Interviewer: The target is a pyrophosphorylase from Rothia, possibly a single domain of it: MSSTIKVTQEAKDANTQIGSITDGGLTDQINSLNQQAQILADPNVWDGPHAEQFRNEIWPSVHKRLTDATAAINEVKAHSQTIHSDISQAGGGAA

The starting design is a 63-residue minibinder: SDEVEKLLEPFQNTVDSIIKFLEKHSNGNPLLEEKLDIMLELRAYMKEVRKDFREQKRRRRNN

Predicted complex (target, then binder):
Amino acid sequence: MSSTIKVTQEAKDANTQIGSITDGGLTDQINSLNQQAQILADPNVWDGPHAEQFRNEIWPSVHKRLTDATAAINEVKAHSQTIHSDISQAGGGAA
Amino acid sequence: SDEVEKLLEPFQNTVDSIIKFLEKHSNGNPLLEEKLDIMLELRAYMKEVRKDFREQKRRRRNN
Repeated sequence: MSSTIKVTQEAKDANTQIGSITDGGLTDQINSLNQQAQILADPNVWDGPHAEQFRNEIWPSVHKRLTDATAAINEVKAHSQTIHSDISQAGGGAA
Repeated sequence: SDEVEKLLEPFQNTVDSIIKFLEKHSNGNPLLEEKLDIMLELRAYMKEVRKDFREQKRRRRNN
């Protein structure tokens, strides 16, 4: 009953769940989002300092994290704490 | 800038759809919860992009 066994089973279950969930919904939506991001990354479409940041930094990071199953656990811990604090500070919900 | 707005809207709609999907299915799955957090941060960033876009238009007019 070690945490090693539990972590291994969670990774297997997550891969199976991602396959089931993404077959008709999530995978299609992430692909659609990436196609739209590629359009926004074209400097003939959207240019300027913020557009540069999006195409060079923001979207590549987000896309990698969306598609990277194993790196996600560490990022979720850090971001979950930040998001939880911001929601609580916003005074009861939607900000 | 009007063309950027037309592209930001469907992008944001797709972000919202992914968030709804993940909220429905993430329930205790750490890989899906991580994707949900990424999408929530992306949504917040897109709001900041729209604020900055409005500010850039104001600054160009003032120059």

Where do they meet?

Designer: Two binder helices lie against a mostly helical target surface. It offers hydrophobic residues such as Leu26, Leu33, Leu40, Trp46, Phe54 and Leu66, alongside polar Gln36, His50 and Arg65. All structures and binding effects here are computed, presumably sensible estimates rather than measurements.

Interviewer: What does p.Glu34Arg + p.Lys35Ser + p.Asp52Glu do to the binder?

Designer: Glu34 forms a salt bridge with target Arg65, Lys35 contacts target Leu66, and Asp52 meets target His50. The edits are predicted to be harmless, but only improvements are carried forward. The pose shifts, and new hydrogen bonds from Ser35 to the target backbone and Glu52 to His50 may offset repulsion between Arg34 and Arg65.

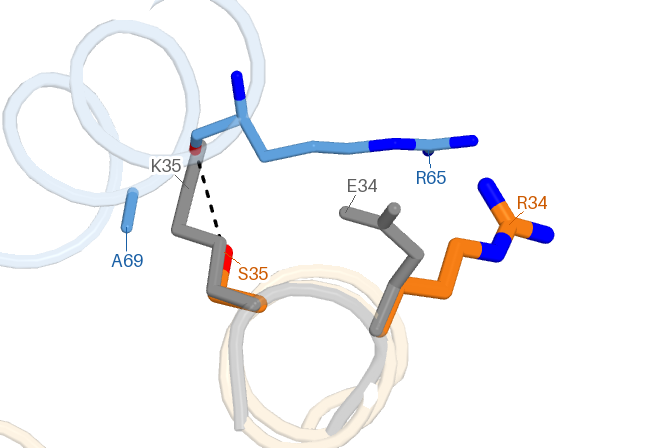
Edits p.Lys35Ser + p.Glu34Arg near target Arg65 and Ala69, with the old binder laid onto the new pose, old side chains gray, new ones orange and target residues blue. Only one of the repeated predictions is pictured each time, with dashes for its possible hydrogen bonds; the discussion ignores those that don't recur across predictions.

Interviewer: What about p.Phe11Gln + p.Ile18Val + p.Lys35Arg?

Designer: Phe11, in the first helix, nestles among target Leu33, Gln36, Ala37, Leu40, Phe54 and Trp59. Ile18 touches target Gln29, Ile30 and Leu33, and Lys35 meets Leu66. The design scores far below the start, with no reliable pose. Flexible, polar glutamine may suit that oily pocket poorly, though no edit is isolated.

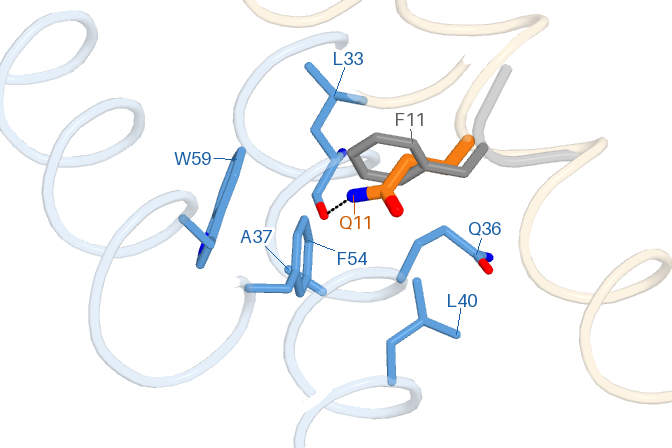
Edit p.Phe11Gln among target Leu33, Leu40, Phe54 and Trp59.

Interviewer: And p.Phe11Ser + p.Asp37His + p.Ile38Trp?

Designer: Phe11 fills that pocket, Asp37 has no steady partner, and Ile38, in the second helix, rests on target Val62, Arg65 and Leu66. This is predicted to impair binding severely. The binder cannot be placed confidently; serine may leave a cavity, and tryptophan may crowd its neighbours.

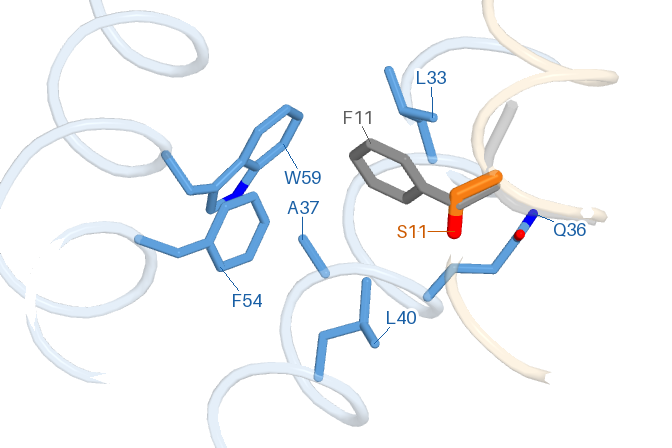
Edit p.Phe11Ser, laid onto the earlier pose, near target Leu33, Phe54 and Trp59.

Interviewer: How does p.Thr14His + p.Asn29Arg + p.Ile38Asp fare?

Designer: Thr14 touches target Leu33 and hydrogen-bonds to Gln36, loop residue Asn29 has no stable contact, and Ile38 covers the target's Val62 patch. The modelled interaction gets weaker. His14 hydrogen-bonds to target Gln29 and Gln36, and Asp38 pairs with Arg65, but these probably cannot repay the lost hydrophobic contact with Val62 and Leu66.

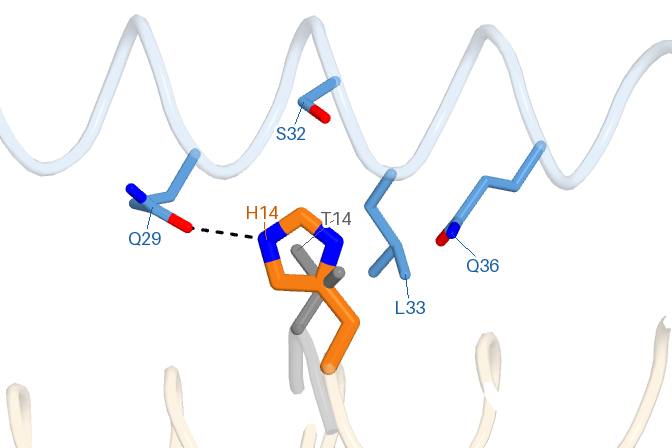
Edit p.Thr14His beside target Gln29, Ser32, Leu33 and Gln36.

Interviewer: What happens with p.Glu34Lys + p.Lys35Glu + p.Met39Arg?

Designer: Glu34 pairs with target Arg65, while Lys35 and Met39 share target Leu66, Met39 also reaching Leu33. The combination is predicted to be very harmful. In a shifted pose, Lys34 only grazes Arg65, Glu35 approaches target Asp68, and Arg39 finds no steady partner. Like-charge repulsion and lost methionine packing could both contribute.

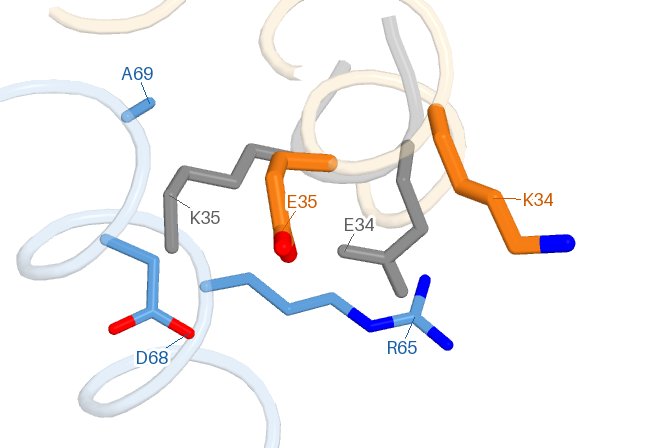
Edits p.Lys35Glu + p.Glu34Lys near target Arg65 and Asp68, with the old binder laid onto the new pose.

Interviewer: And p.Leu7Phe + p.Phe11Leu + p.His25Phe?

Designer: Leu7 touches target Ile39 and Leu40, Phe11 holds its pocket, and His25 meets target Ile21. This scores far below the start. The binder adopts a different pose, with Phe7 in the pocket, Leu11 toward target Val62 and Phe25 on the target's Ile18. The relocated ring may pull the helix out of register.

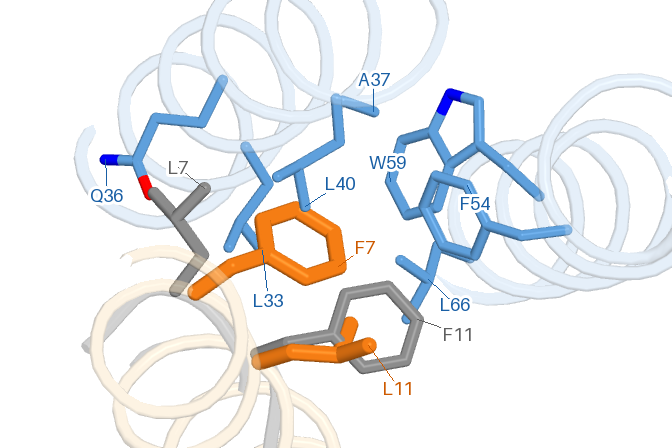
Edits p.Phe11Leu + p.Leu7Phe near target Leu33, Phe54 and Trp59, with the old binder laid onto the new pose.

Interviewer: What of p.Leu31His + p.Ile38Pro + p.Tyr45Lys?

Designer: Leu31 lies against target Ala72 and Ile73, Ile38 against the Val62 patch, and Tyr45 against target Phe54 and Ile58. The modelled interaction gets much weaker, leaving no trustworthy pose. Proline tends to break helices and the other edits reduce hydrophobic surface, so several causes are plausible.

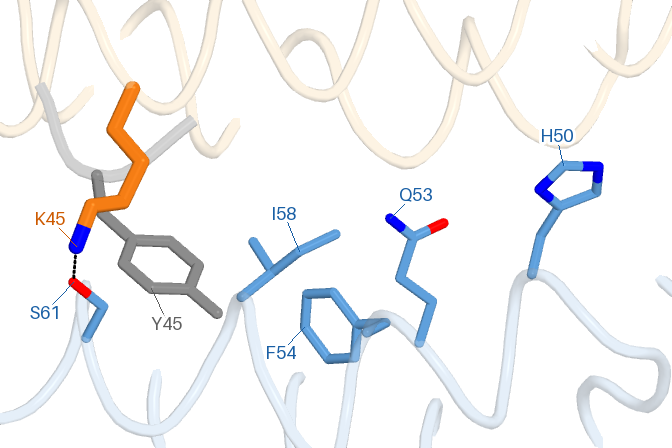
Edit p.Tyr45Lys near target His50, Gln53, Phe54 and Ile58.

Interviewer: How about p.Leu7Tyr + p.Leu32Ala + p.Glu34Arg?

Designer: Leu7 contacts target Ile39 and Leu40, Leu32 brushes target Leu26, and Glu34 pairs with Arg65. Predicted binding is about unchanged. The pose shifts and Tyr7 also reaches target Val45, perhaps balancing the lost salt bridge.

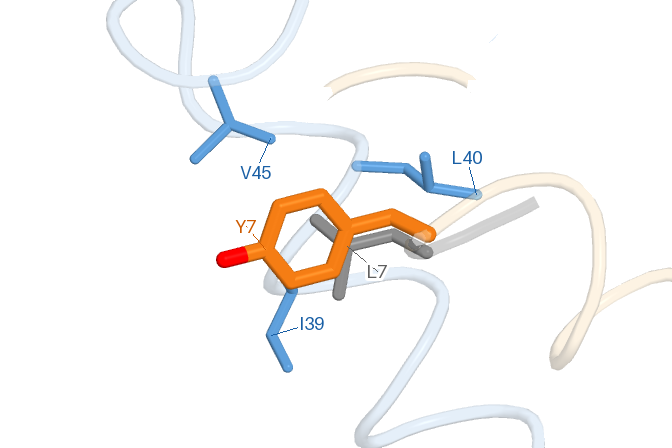
Edit p.Leu7Tyr beside target Ile39, Leu40 and Val45.

Interviewer: And p.Asp37Glu + p.Leu42His + p.Gln56Arg?

Designer: Leu42 sits on target Val62, whereas Asp37 lacks a partner and Gln56 only skims target Pro49. The set is predicted to impair binding greatly. No dependable pose emerges, but polar histidine at a hydrophobic contact is the likeliest cause.

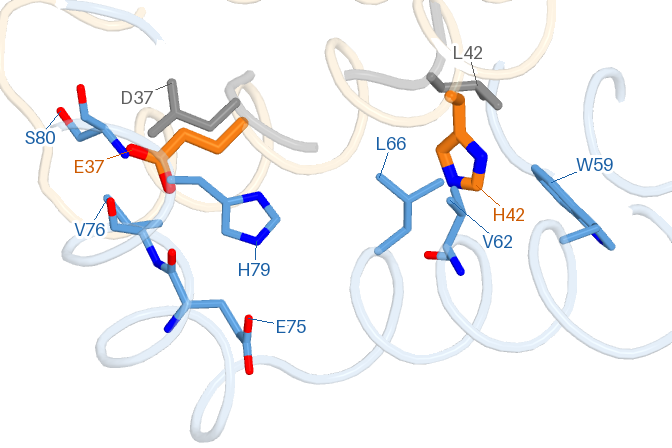
Edits p.Leu42His + p.Asp37Glu, laid onto the earlier pose, with target Trp59, Val62, Leu66 and His79.

Interviewer: What comes of p.Ile18Asn + p.Tyr45Val + p.Gln56Asn?

Designer: Ile18 covers target Gln29, Ile30 and Leu33, Tyr45 covers target Phe54 and Ile58, and Gln56 hardly reaches Pro49. The design scores far below the start, and its placement is uncertain. Thinning the hydrophobic packing on both helices may be too much.

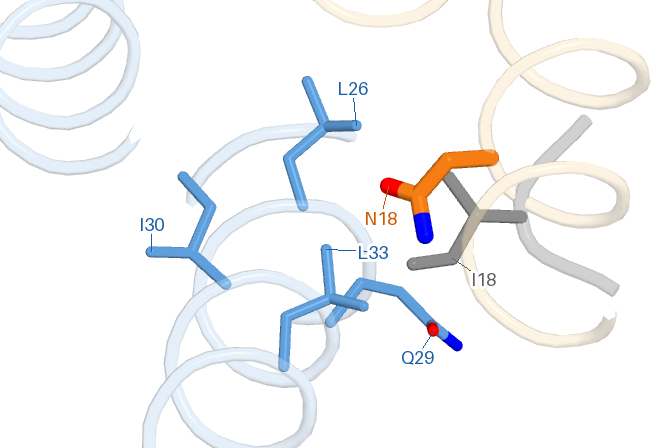
Edit p.Ile18Asn among target Leu26, Gln29, Ile30 and Leu33.

Interviewer: And p.Thr14Ser + p.Ile18Thr + p.Gln56Met?

Designer: Thr14 hydrogen-bonds to target Gln36, Ile18 lies by target Ile30, and Gln56 is peripheral. These edits are predicted to be harmless. Ser14 loses that bond and Thr18 loses Ile30, but both still touch target Leu33. Threonine, branched like isoleucine, also hydrogen-bonds to target Gln29, which may compensate.

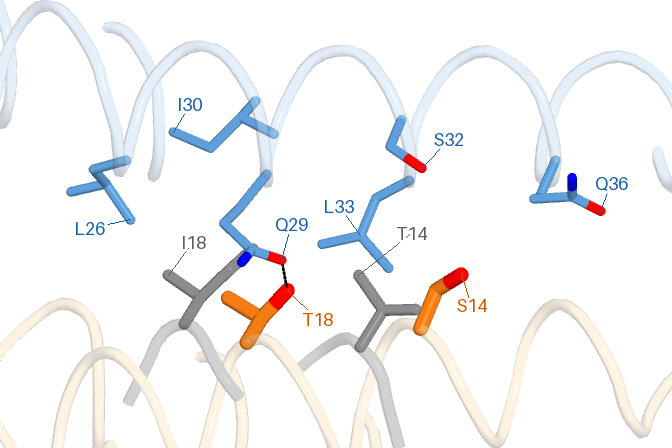
Edits p.Ile18Thr + p.Thr14Ser near target Gln29, Ile30, Leu33 and Gln36.

Interviewer: What about p.Pro10Tyr + p.Val15Ile + p.Val49Ala?

Designer: Pro10 grazes target Gln36, Val15 touches target Leu33, and Val49 meets target Trp46. This is predicted to improve binding and becomes the best design so far, so all three edits carry forward. Tyr10 and Ile15 keep the same partners, while Ala49 touches both Trp46 and His50. Binder Leu8 also gains Trp46. A smaller residue 49 may allow a closer fit, and removing proline may steady the helix, but the credit cannot be divided.

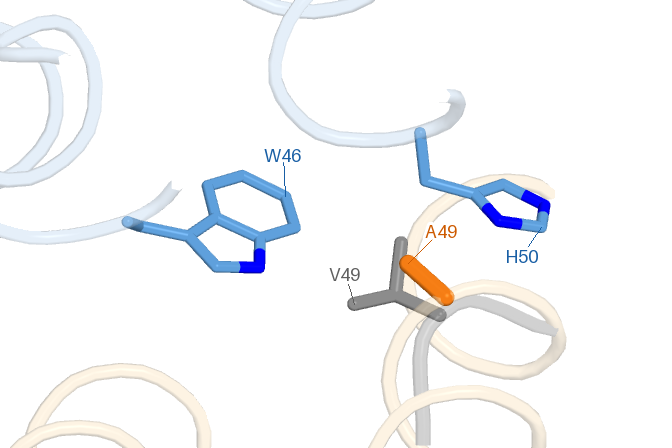
Edit p.Val49Ala beside target Trp46 and His50, with the old binder laid onto the new pose.

Interviewer: On that background, what does p.His25Asn + p.Glu34Phe + p.Tyr45Phe do?

Designer: His25 and Glu34 now lack steady partners, while Tyr45 touches target His50, Gln53, Phe54 and Ile58 and hydrogen-bonds to the His50 backbone. The design scores level with the best design so far. Phe34 reaches target Ala69, and Phe45 keeps the packing without the bond, suggesting the ring matters more than its hydroxyl.

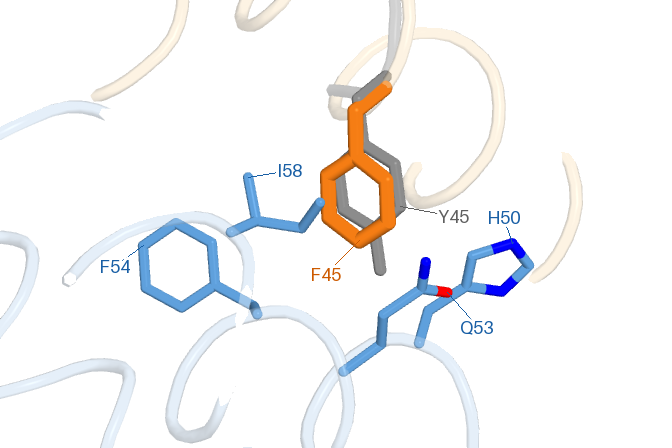
Edit p.Tyr45Phe among target His50, Gln53, Phe54 and Ile58.

Interviewer: And p.Leu22Ala + p.Ile38Met + p.Ala49Asp?

Designer: Leu22 touches target Leu26, Ile38 the Val62 patch, and Ala49 target Trp46 and His50. The modelled interaction gets far weaker, with no credible pose. A charge pressed against tryptophan could be costly, as could altered packing at the other positions.

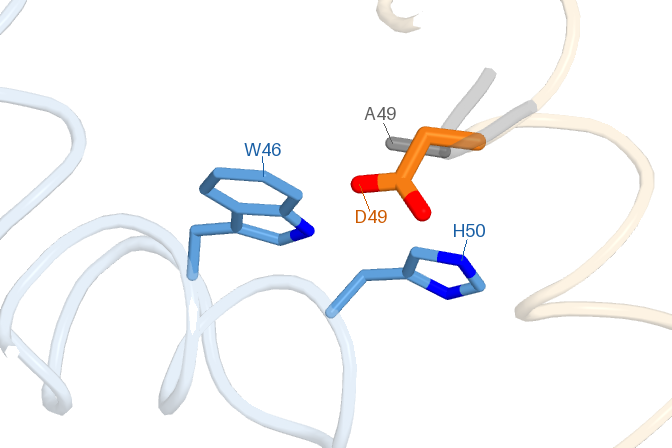
Edit p.Ala49Asp, laid onto the earlier pose, beside target Trp46 and His50.

Interviewer: How does p.Tyr10Thr + p.Glu48Ser + p.Ala49Asn compare?

Designer: Tyr10 and Glu48 lightly brush target Gln36 and His50 respectively, and Ala49 sits against Trp46 and His50. The set is predicted to be harmful. Asn49 hydrogen-bonds to His50 but leaves Trp46, and binder Tyr45 stops packing against His50. The new bond seems a poor trade.

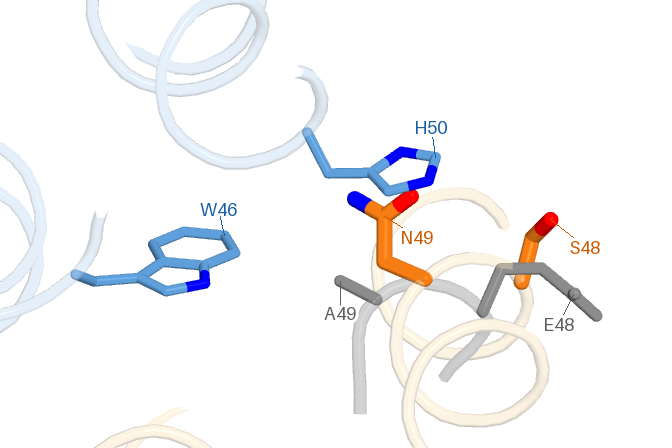
Edits p.Ala49Asn + p.Glu48Ser near target Trp46 and His50.

Interviewer: What about p.Tyr10Arg + p.Phe11Leu + p.Phe53Met?

Designer: Phe11 occupies its pocket, while Tyr10 skims target Gln36 and Phe53 skims target Trp46. The modelled interaction stays about the same. Leu11 keeps target Leu33, Gln36 and Leu40 but loses Ala37, Phe54 and Trp59, and Arg10 settles against Gln36. Partial hydrophobic filling apparently suffices here.

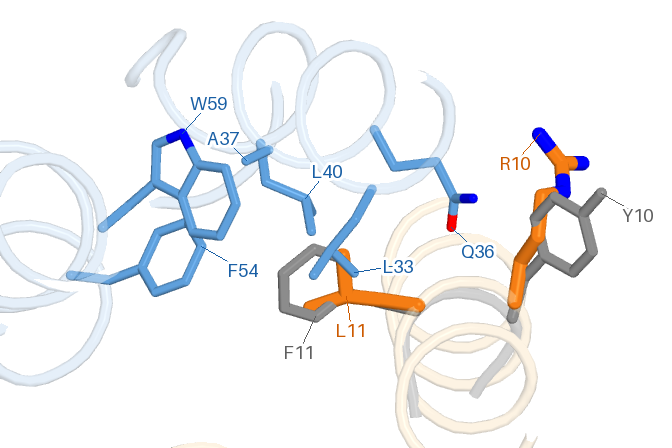
Edits p.Phe11Leu + p.Tyr10Arg near target Leu33, Gln36 and Leu40.

Interviewer: And p.Tyr10Pro + p.Met39Ala + p.Asp52Glu?

Designer: Tyr10 scarcely meets target Gln36, Met39 spans target Leu33 and Leu66, and Asp52 touches His50. This scores below the best design so far. Glu52 adds a hydrogen bond to His50, but Ala39 makes no lasting contact. The missing methionine, the restored proline or both may be responsible.

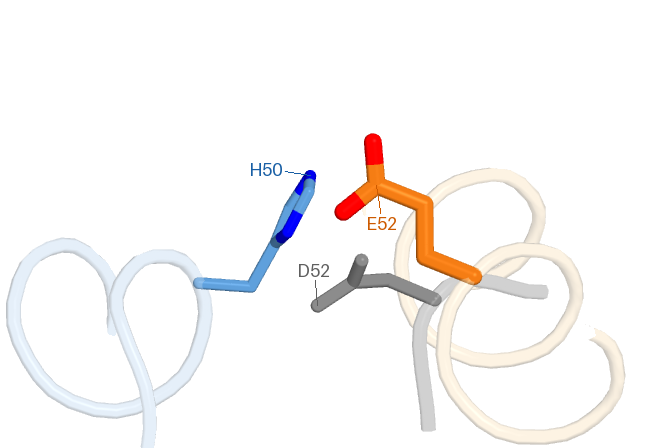
Edit p.Asp52Glu beside target His50.

Interviewer: What happens with p.Leu31Ala + p.Lys35Met + p.Phe53Tyr?

Designer: Leu31 touches target Ile73, and Phe53 grazes Trp46. Lys35 now lies among target Leu26, Leu66, Ala69 and Thr70, hydrogen-bonding to Thr70 and the Leu66 backbone. The modelled interaction gets stronger, and all three edits join the best design so far. Met35 gives up those bonds but adds target Ile30 and Ile73. Ala31 and Tyr53 keep the earlier contacts, and binder Leu32 gains Ile73. Methionine plausibly suits this oily recess better than charged lysine, though it is not tested alone.

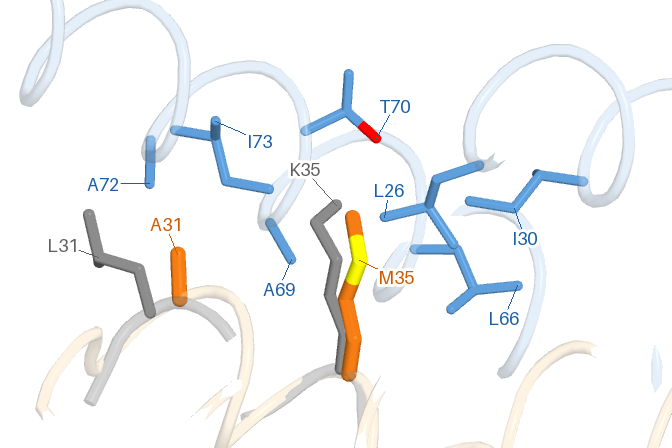
Edits p.Lys35Met + p.Leu31Ala near target Leu26, Ile30, Leu66 and Ile73, with the old binder laid onto the new pose.

Interviewer: And p.Phe11His + p.Ile38Thr + p.Leu42Tyr?

Designer: Phe11 fills its pocket, Ile38 covers target Val62, Arg65 and Leu66, and Leu42 touches Val62. Together the edits are predicted to be harmless, without gain. His11 hydrogen-bonds to target Gln36 but loses Phe54 and Trp59, which Tyr42 now reaches. Thr38 keeps its packing and hydrogen-bonds to Arg65. One helix may be covering what the other vacates.

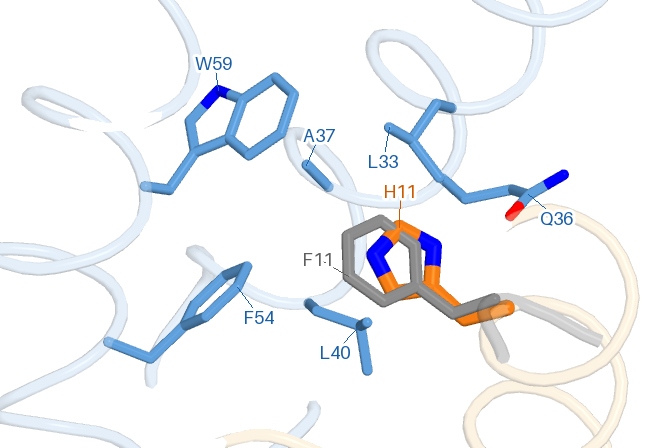
Edit p.Phe11His among target Leu33, Gln36, Phe54 and Trp59.

Interviewer: Which design is best overall?

Designer: The one carrying p.Pro10Tyr + p.Val15Ile + p.Leu31Ala + p.Lys35Met + p.Val49Ala + p.Phe53Tyr. It scores far above the start, with a confidently predicted interface: SDEVEKLLEYFQNTIDSIIKFLEKHSNGNPALEEMLDIMLELRAYMKEARKDYREQKRRRRNN

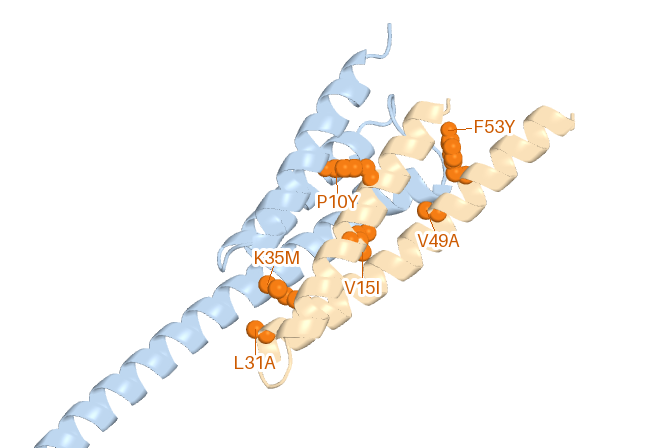
The whole final complex, with the target pale blue, the binder pale orange and side chains that differ from the start as orange spheres.

Interviewer: What does this target want from a binder?

Designer: The predictions favor hydrophobic coverage from both helices. On the first, binder Phe11 fills the target pocket around Leu33, Phe54 and Trp59. Leucine or histidine can serve there with suitable accompanying edits, and position 18 appears to suit branched isoleucine or threonine.

On the second, they favor methionine at 35 and 39 around target Leu66, isoleucine or threonine at 38, and leucine or tyrosine at 42 over target Val62. Farther along, they favor an aromatic ring at 45 against target Phe54 and small alanine at 49 beside target Trp46.

They argue against glutamine or serine at 11, moving that ring to 7, histidine at 42, proline within the helices, and charges at 38, 39, 45 or 49. These are inferences from grouped edits, but added polar bonds repeatedly fail to raise predicted binding when hydrophobic contact is lost.